Q: What are the two sequences?

A: The target is the chaperone NapD from Alphaproteobacteria, possibly a single domain of it: MSISSLVMHVRPEAIDAVTVALGEFEGVELHAVTEDSRLVVTVDQPDNRKASDTLTRLQGLSGVLNASLIYNYFEPDTDAKEEGDDSL

The starting binder is a 125-residue nanobody: EVQLVESGGGLVEAGGSLRLSCVASGLTRPLKSMAWFRQVPGQEREFVSHIRARDDSTYYADSVKGRFTISRDNAKNAMYLQMNELKPDDTAVYYCAAAYVSISSVPSPTAYTFWGQGTQVTVSS

Predicted structure:
């Protein structure tokens, strides 16, 4: 599980279009829109690779000037990592 | 133009119930988040409850948990707030808010694009 918080700086005229586009991303939520055209966004994905792909796609949206990572939390997926010993 | 219209406010005795409704019109896209906020004169708007269209997941302010229930009707573009066990401290103007994007479980009011005019709820002791 990977949860990232980021700030997207967006051209003022593109805020509405970017907000609509965010609605098409799974695991992406909007927290706030600032008066200086920044969107505070969270990205919740099953792993760091998917989170990285999502961040890249967000940066590529038309009207996005940049996206800055504020915080990242990662917890390994237990189903993917290790076959446990069957304790008898 | 998107319009949100609240209804169902009024005067009720403490311990009573009210049901608020919010109906959206003029939508160009499906709403993804809808919420209730409330405001007492001279104070900032306070988050009350949030529902997401994706999975109907709901969130409540601690002060209303167990007493208030948010719900929605996709076909009518409507959201409801059932308010039970009302207290004088619940007296406020209640606002409907909405957005075309999923919004976090502890939202800032600035994340919502559309707002209603408000409906007064008064709880007498």
């Amino acid at each position: 599980m990977s949860i990232s918080s980021l700030v997207m700086h967006v051209r003022p005229e593109a805020i509405d279009a970017v907000t609509v586009a965010l609605g098409e991303f799974e695991g992406v939520e909007l927290h706030a829109v600032t008066e200086d055209s920044r969107l505070v966004v969270t990205v919740d994905q099953p792993d760091n690779r998917k989170a990285s792909d999502t961040l890249t796609r967000l940066q590529g949206l038309s009207g996005v000037l940049n996206a800055s990572l504020i915080y990242n939390y990662f917890e390994p997926d237990t189903d993917a990592k290790e076959e446990g010993d069957d304790s008898l | 133009e998107v319009q949100l219209v609240e209804s169902g406010g009024g005067l009720v005795e403490a311990g009573g119930s009210l049901r608020l409704s919010c109906v959206a019109s003029g939508l160009t896209r499906p709403l993804k988040s809808m919420a209730w906020f409330r405001q007492v004169p001279g104070q900032e708007r306070e988050f009350v409850s949030h529902i997401r269209a994706r999975d109907d997941s709901t969130y409540y302010a601690d002060s209303v948990k167990g007493r208030f229930t948010i719900s929605r009707d996709n076909a009518k573009n409507a959201m409801y707030l059932q308010m039970n066990e009302l207290k004088p401290d619940d007296t406020a103007v209640y606002y409907c808010a909405a957005a075309y994007v999923s919004i976090s479980s502890v939202p800032s009011p600035t994340a919502y694009t559309f707002w209603g005019q408000g409906t007064q709820v008064t709880v007498s002791s």

Q: Where does it sit?

A: On a target helix carrying T19 to E24, the loop after it, and a strand from V28 to V33. The nanobody's CDR3 pairs backbone to backbone with that strand, its V101 nestles among target T19, L22, G23 and L30, and CDR1 and CDR2 reach in alongside. Numbering is sequential along each chain, not by an antibody scheme. All structures and changes in binding here are computed, with no measurement to confirm them.

Q: What does S102T in CDR3 do to the starting design?

A: It ranks higher and becomes the parent, the design that further swaps build on. The backbone hydrogen bond to target L30 stays, and threonine adds packing against target E29. Its branched side chain may also favor a strand-like shape.

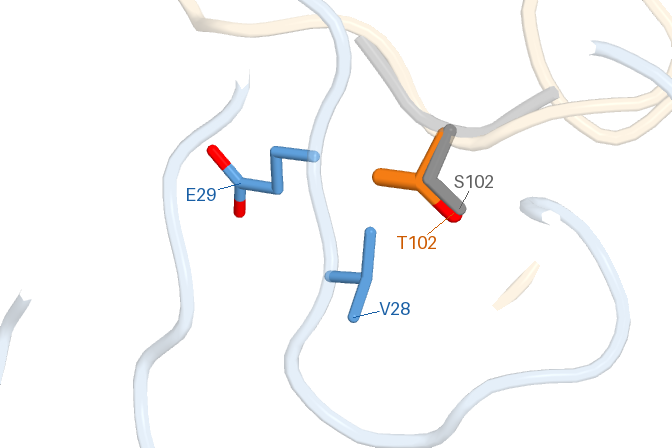
S102T beside target V28 and E29, with the old side chain gray, the new one orange and target residues blue. Throughout, dashed lines are the polar contacts of just the one model drawn; the text counts only contacts that most of the models share.

Q: And R29N in CDR1?

A: Predicted affinity is higher, so N29 is kept. Arginine rested against target V20, whereas asparagine only grazes it. The contacts don't explain the gain.

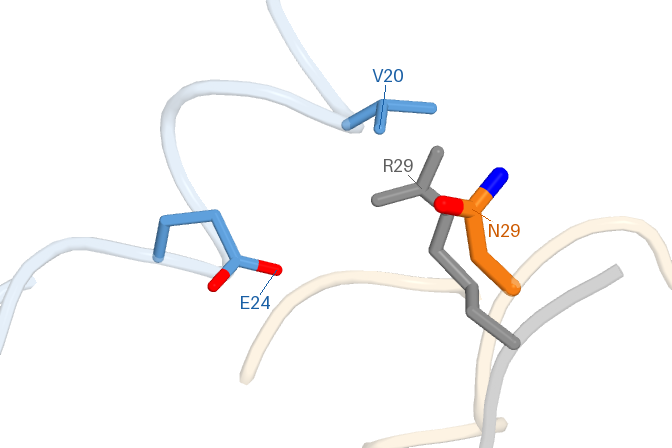
R29N near target V20 and E24.

Q: What about N29Y/R52N/I103V/S108I?

A: This variant ranks far lower, with no reliable pose. Asparagine cannot make R52's salt bridge to target E29, and S108I changes a residue lying against target H31 and A32. Either could matter, but the four swaps can't be separated.

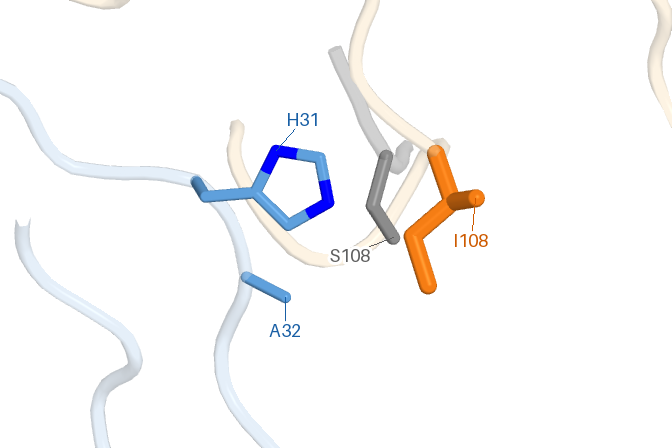
S108I, overlaid on the parent's pose, near target H31 and A32.

Q: How does A111L in CDR3 fare?

A: It ranks lower and is dropped. Alanine touched target L30, and leucine reaches H31 and A32 as well. However, binder S104 and S108 lose their hydrogen bonds to H31, and S108 leaves A32, suggesting that the extra bulk displaces its neighbors in this parent.

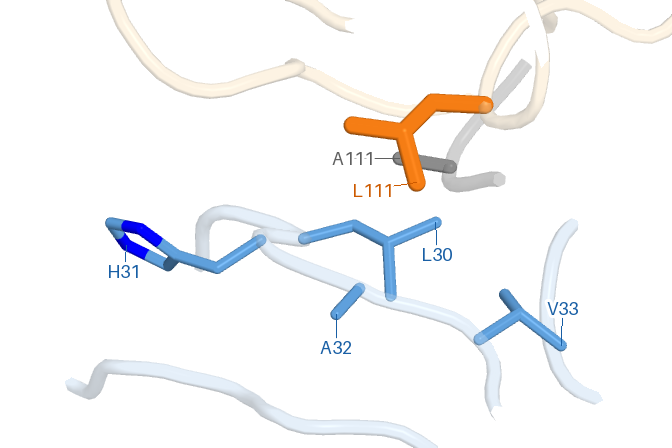
A111L with target L30, H31, A32 and V33.

Q: And next door, T110E?

A: Predicted affinity is much lower. Threonine packed against target V33 and hydrogen-bonded to its backbone, while glutamate hardly reaches it. Binder S108 also lets go of target H31 and A32. A long, charged side chain seems ill suited to this end of the strand.

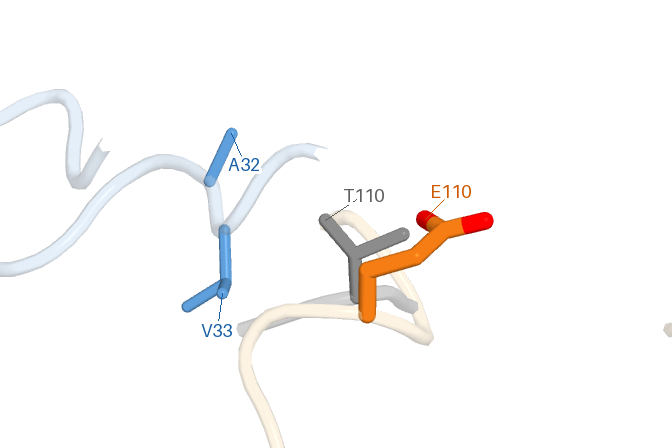
T110E near target A32 and V33.

Q: What happens with K32S in CDR1?

A: The variant ranks far below the parent. Lysine donated a hydrogen bond to the backbone of target G23, and serine, probably too short, makes no lasting contact.

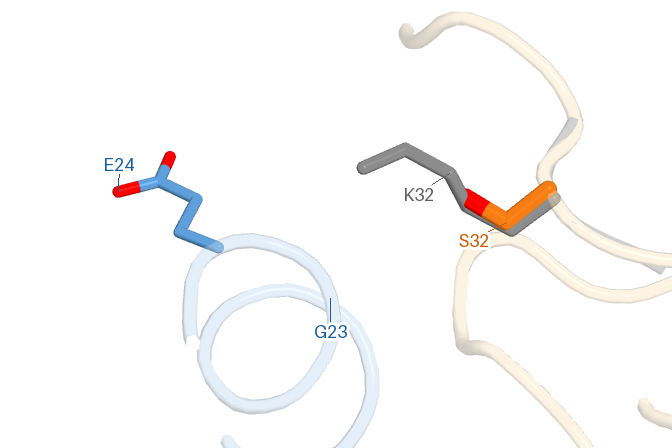
K32S near target G23 and E24.

Q: And R54I in CDR2?

A: The ranking is essentially unchanged, and the parent stays. Arginine only brushed target E29 and isoleucine has no stable contact, so there seems little to lose here.

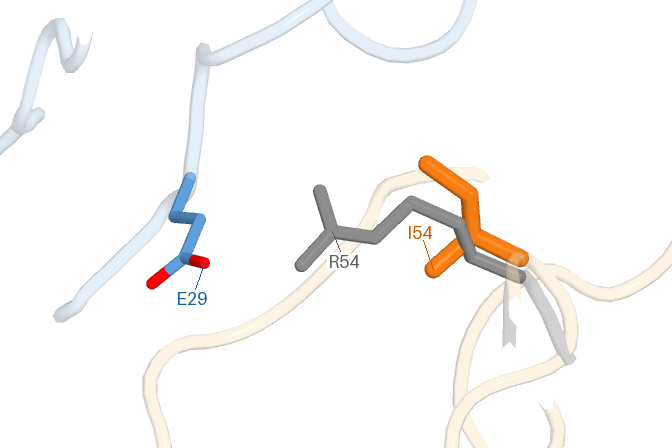
R54I near target E29.

Q: What about K32L/T102S/S108E/A111L?

A: Together they rank lower. Binder L32 touches target G23 without the hydrogen bond, S102 gives up packing on target E29, and E108 leaves the strand. L111 lies against target H31 and A32. Binder R54 gains a bond to G23's backbone, but S104 loses its bond to H31 and T110 loses V33. The losses apparently outweigh the gains, though no single swap can be blamed.

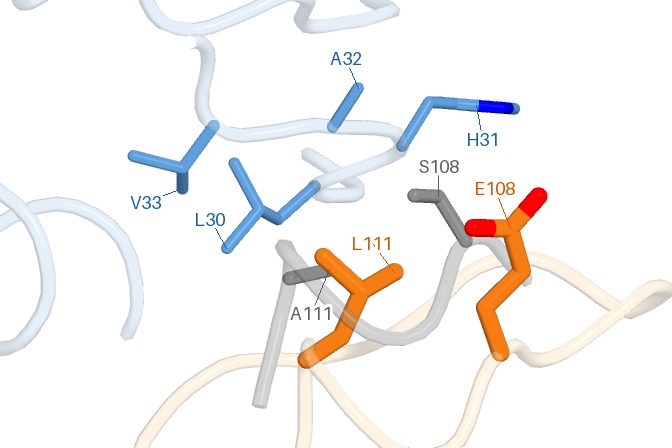
A111L and S108E along target L30 to V33.

Q: And K32Q/M34L/P107A/A111L?

A: Predicted affinity is higher, and all four pass into the new parent. Glutamine keeps the bond to target G23, and L111 now packs against target A32 and V33. Neither binder L34 nor A107 makes steady contact. R54 gains a bond to G23's backbone, and S104 trades packing on target H31 for packing on E29 and another bond to L30, while S108 loses its hold. Removing proline may let the loop accommodate leucine, which hurt on its own, but the credit belongs to the set.

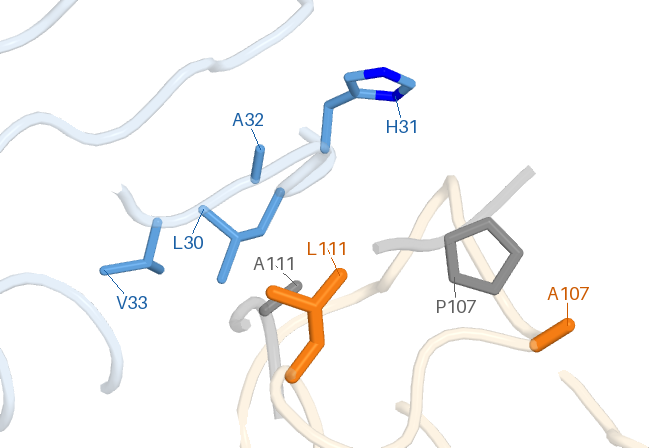
A111L and P107A along target L30 to V33.

Q: How does N29S/R52V/Y100I/T102R compare?

A: It ranks far lower and yields no dependable pose. Valine cannot form the salt bridge to target E29, Y100I removes a ring that rested on target V20, and T102R puts a long side chain into the strand pairing. Their shares in the loss are unknown.

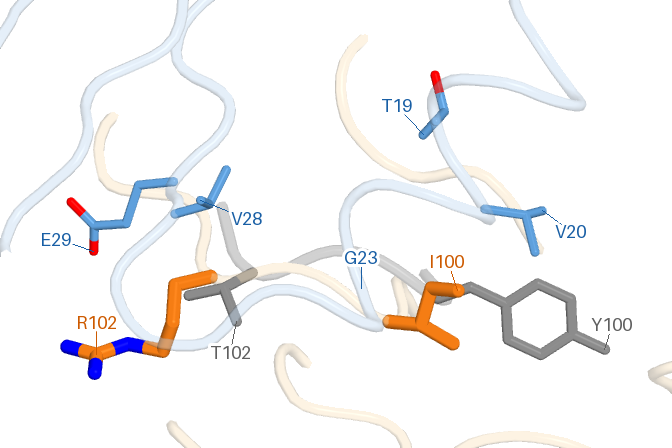
T102R and Y100I near target T19, V20, G23, V28 and E29.

Q: What does A53G in CDR2 do?

A: Predicted affinity is about level, so alanine stays. Neither residue holds a contact with the target.

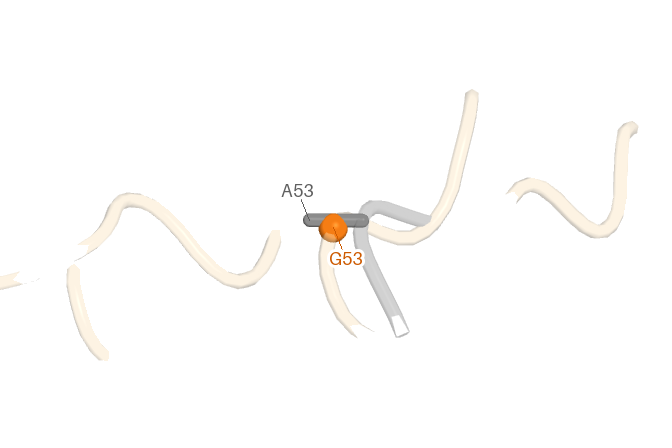
A53G, with no target residue close enough to be drawn.

Q: And Q32D/R52P/R54L/L111M?

A: The ranking is much lower, and the pose is uncertain. The swaps remove both side chains that donate hydrogen bonds to target G23, take away the charge that pairs with target E29, and alter the residue against target A32 and V33. Any of these could contribute.

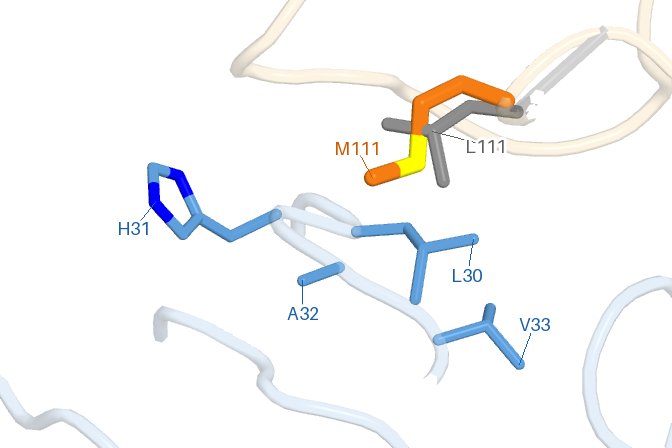
L111M, overlaid on the parent's pose, along target L30 to V33.

Q: What about R54L alone?

A: It too ranks far lower, with no trustworthy pose. In this parent R54 bonds to the backbone of target G23, which leucine's side chain cannot do. R54I was neutral before that bond existed, so the position's importance probably depends on its surroundings, although the two replacements also differ in shape.

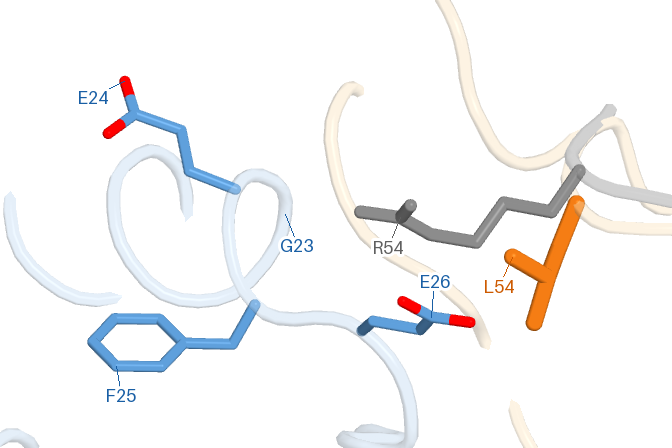
R54L, overlaid on the parent's pose, near target G23 to E26.

Q: And R52K in CDR2?

A: It ranks higher and is carried forward. Lysine keeps the salt bridge to target E29. Its slimmer tip may fit better, but the contacts show no difference.

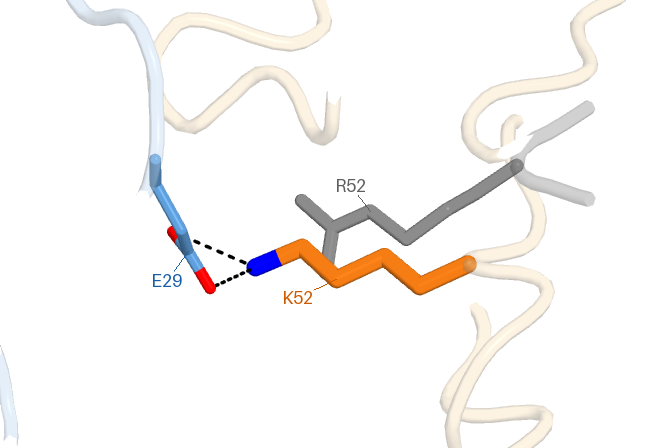
R52K beside target E29.

Q: What happens with S104L in CDR3?

A: Predicted affinity is far lower. Leucine keeps the backbone pairing with target L30 and packs against E29 and H31, and binder L111 gains contact with L30. But serine's other hydrogen bonds, to L30's backbone and to H31, disappear. The hydroxyl appears to be worth more than added packing.

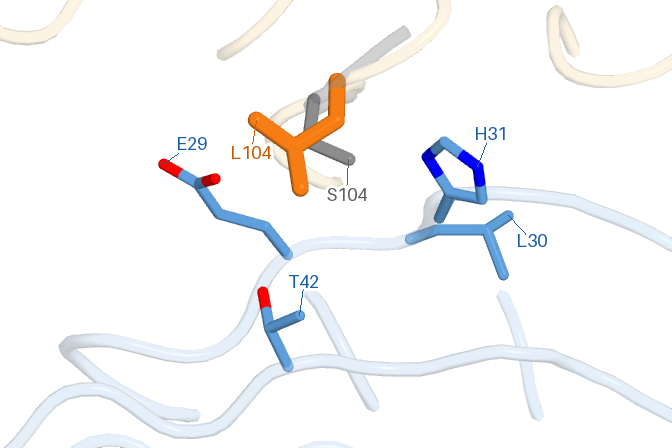
S104L with target E29, L30, H31 and T42.

Q: And Y59L/V101L/T102N/V106Y?

A: This variant ranks much lower, and no pose is well supported. Binder Y59 and V106 had no steady contacts, whereas V101 sat between the target's helix and strand and T102 paired with L30. Leucine might crowd V101's niche, but that swap isn't isolated.

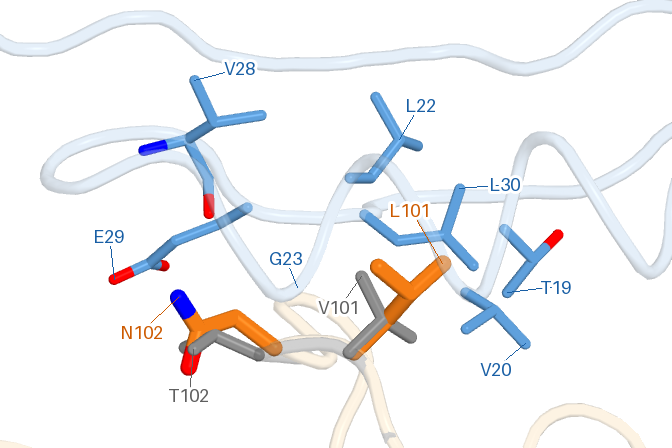
V101L and T102N, overlaid on the parent's pose, near target T19, V20, L22, G23 and V28 to L30.

Q: What does I103F in CDR3 do?

A: It ranks far lower. Isoleucine only skimmed target E29 and L30, and phenylalanine packs against L30. Yet binder S105 loses two hydrogen bonds to target H31, and L111 comes off A32. The ring probably pushes the loop out of place.

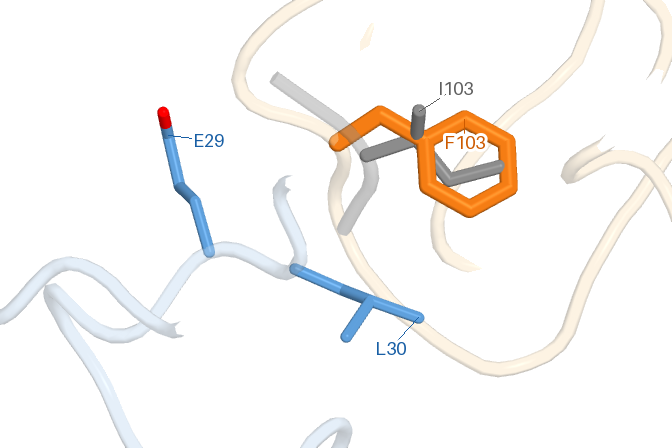
I103F near target E29 and L30.

Q: And T102N alone?

A: Predicted affinity is lower. Asparagine keeps threonine's contacts with target E29 and L30, but binder Q32 and R54 both lose their bonds to target G23. A shift in how the nanobody sits could explain this distant effect.

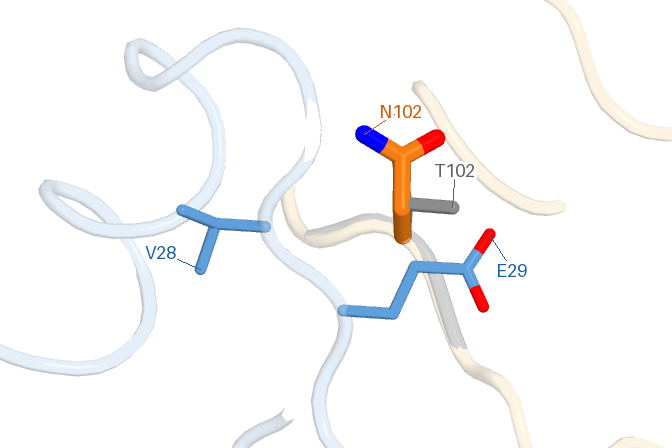
T102N beside target V28 and E29.

Q: Which design is best overall?

A: The one carrying R29N/K32Q/M34L/R52K/S102T/P107A/A111L, which ranks far above the start and has a confidently predicted interface: EVQLVESGGGLVEAGGSLRLSCVASGLTNPLQSLAWFRQVPGQEREFVSHIKARDDSTYYADSVKGRFTISRDNAKNAMYLQMNELKPDDTAVYYCAAAYVTISSVASPTLYTFWGQGTQVTVSS

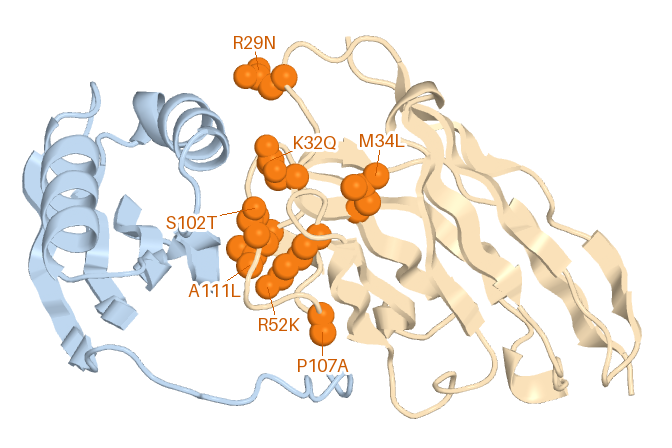
The final complex, target pale blue and binder pale orange, with side chains that differ from the start as orange spheres.

Q: What does this target want from a binder?

A: The predictions favor a CDR3 paired with the target's strand at L30, with threonine at binder 102 and small hydroxyl side chains at 104 and 105 bonding to target H31. Binder Y100 covers target V20 and V101 sits between helix and strand, though neither is varied alone.

They also favor a positive charge at binder 52 facing target E29, lysine over arginine, and long hydrogen-bond donors at binder 32 and 54 reaching the backbone of target G23. At binder 29, asparagine ranks above arginine.

They disfavor a short side chain at binder 32, an aromatic ring at 103, leucine at 104 and glutamate at 110. Leucine at 111 appears in an improved design only alongside other swaps. Along this strand, added packing tends to rank lower when it costs hydrogen bonds.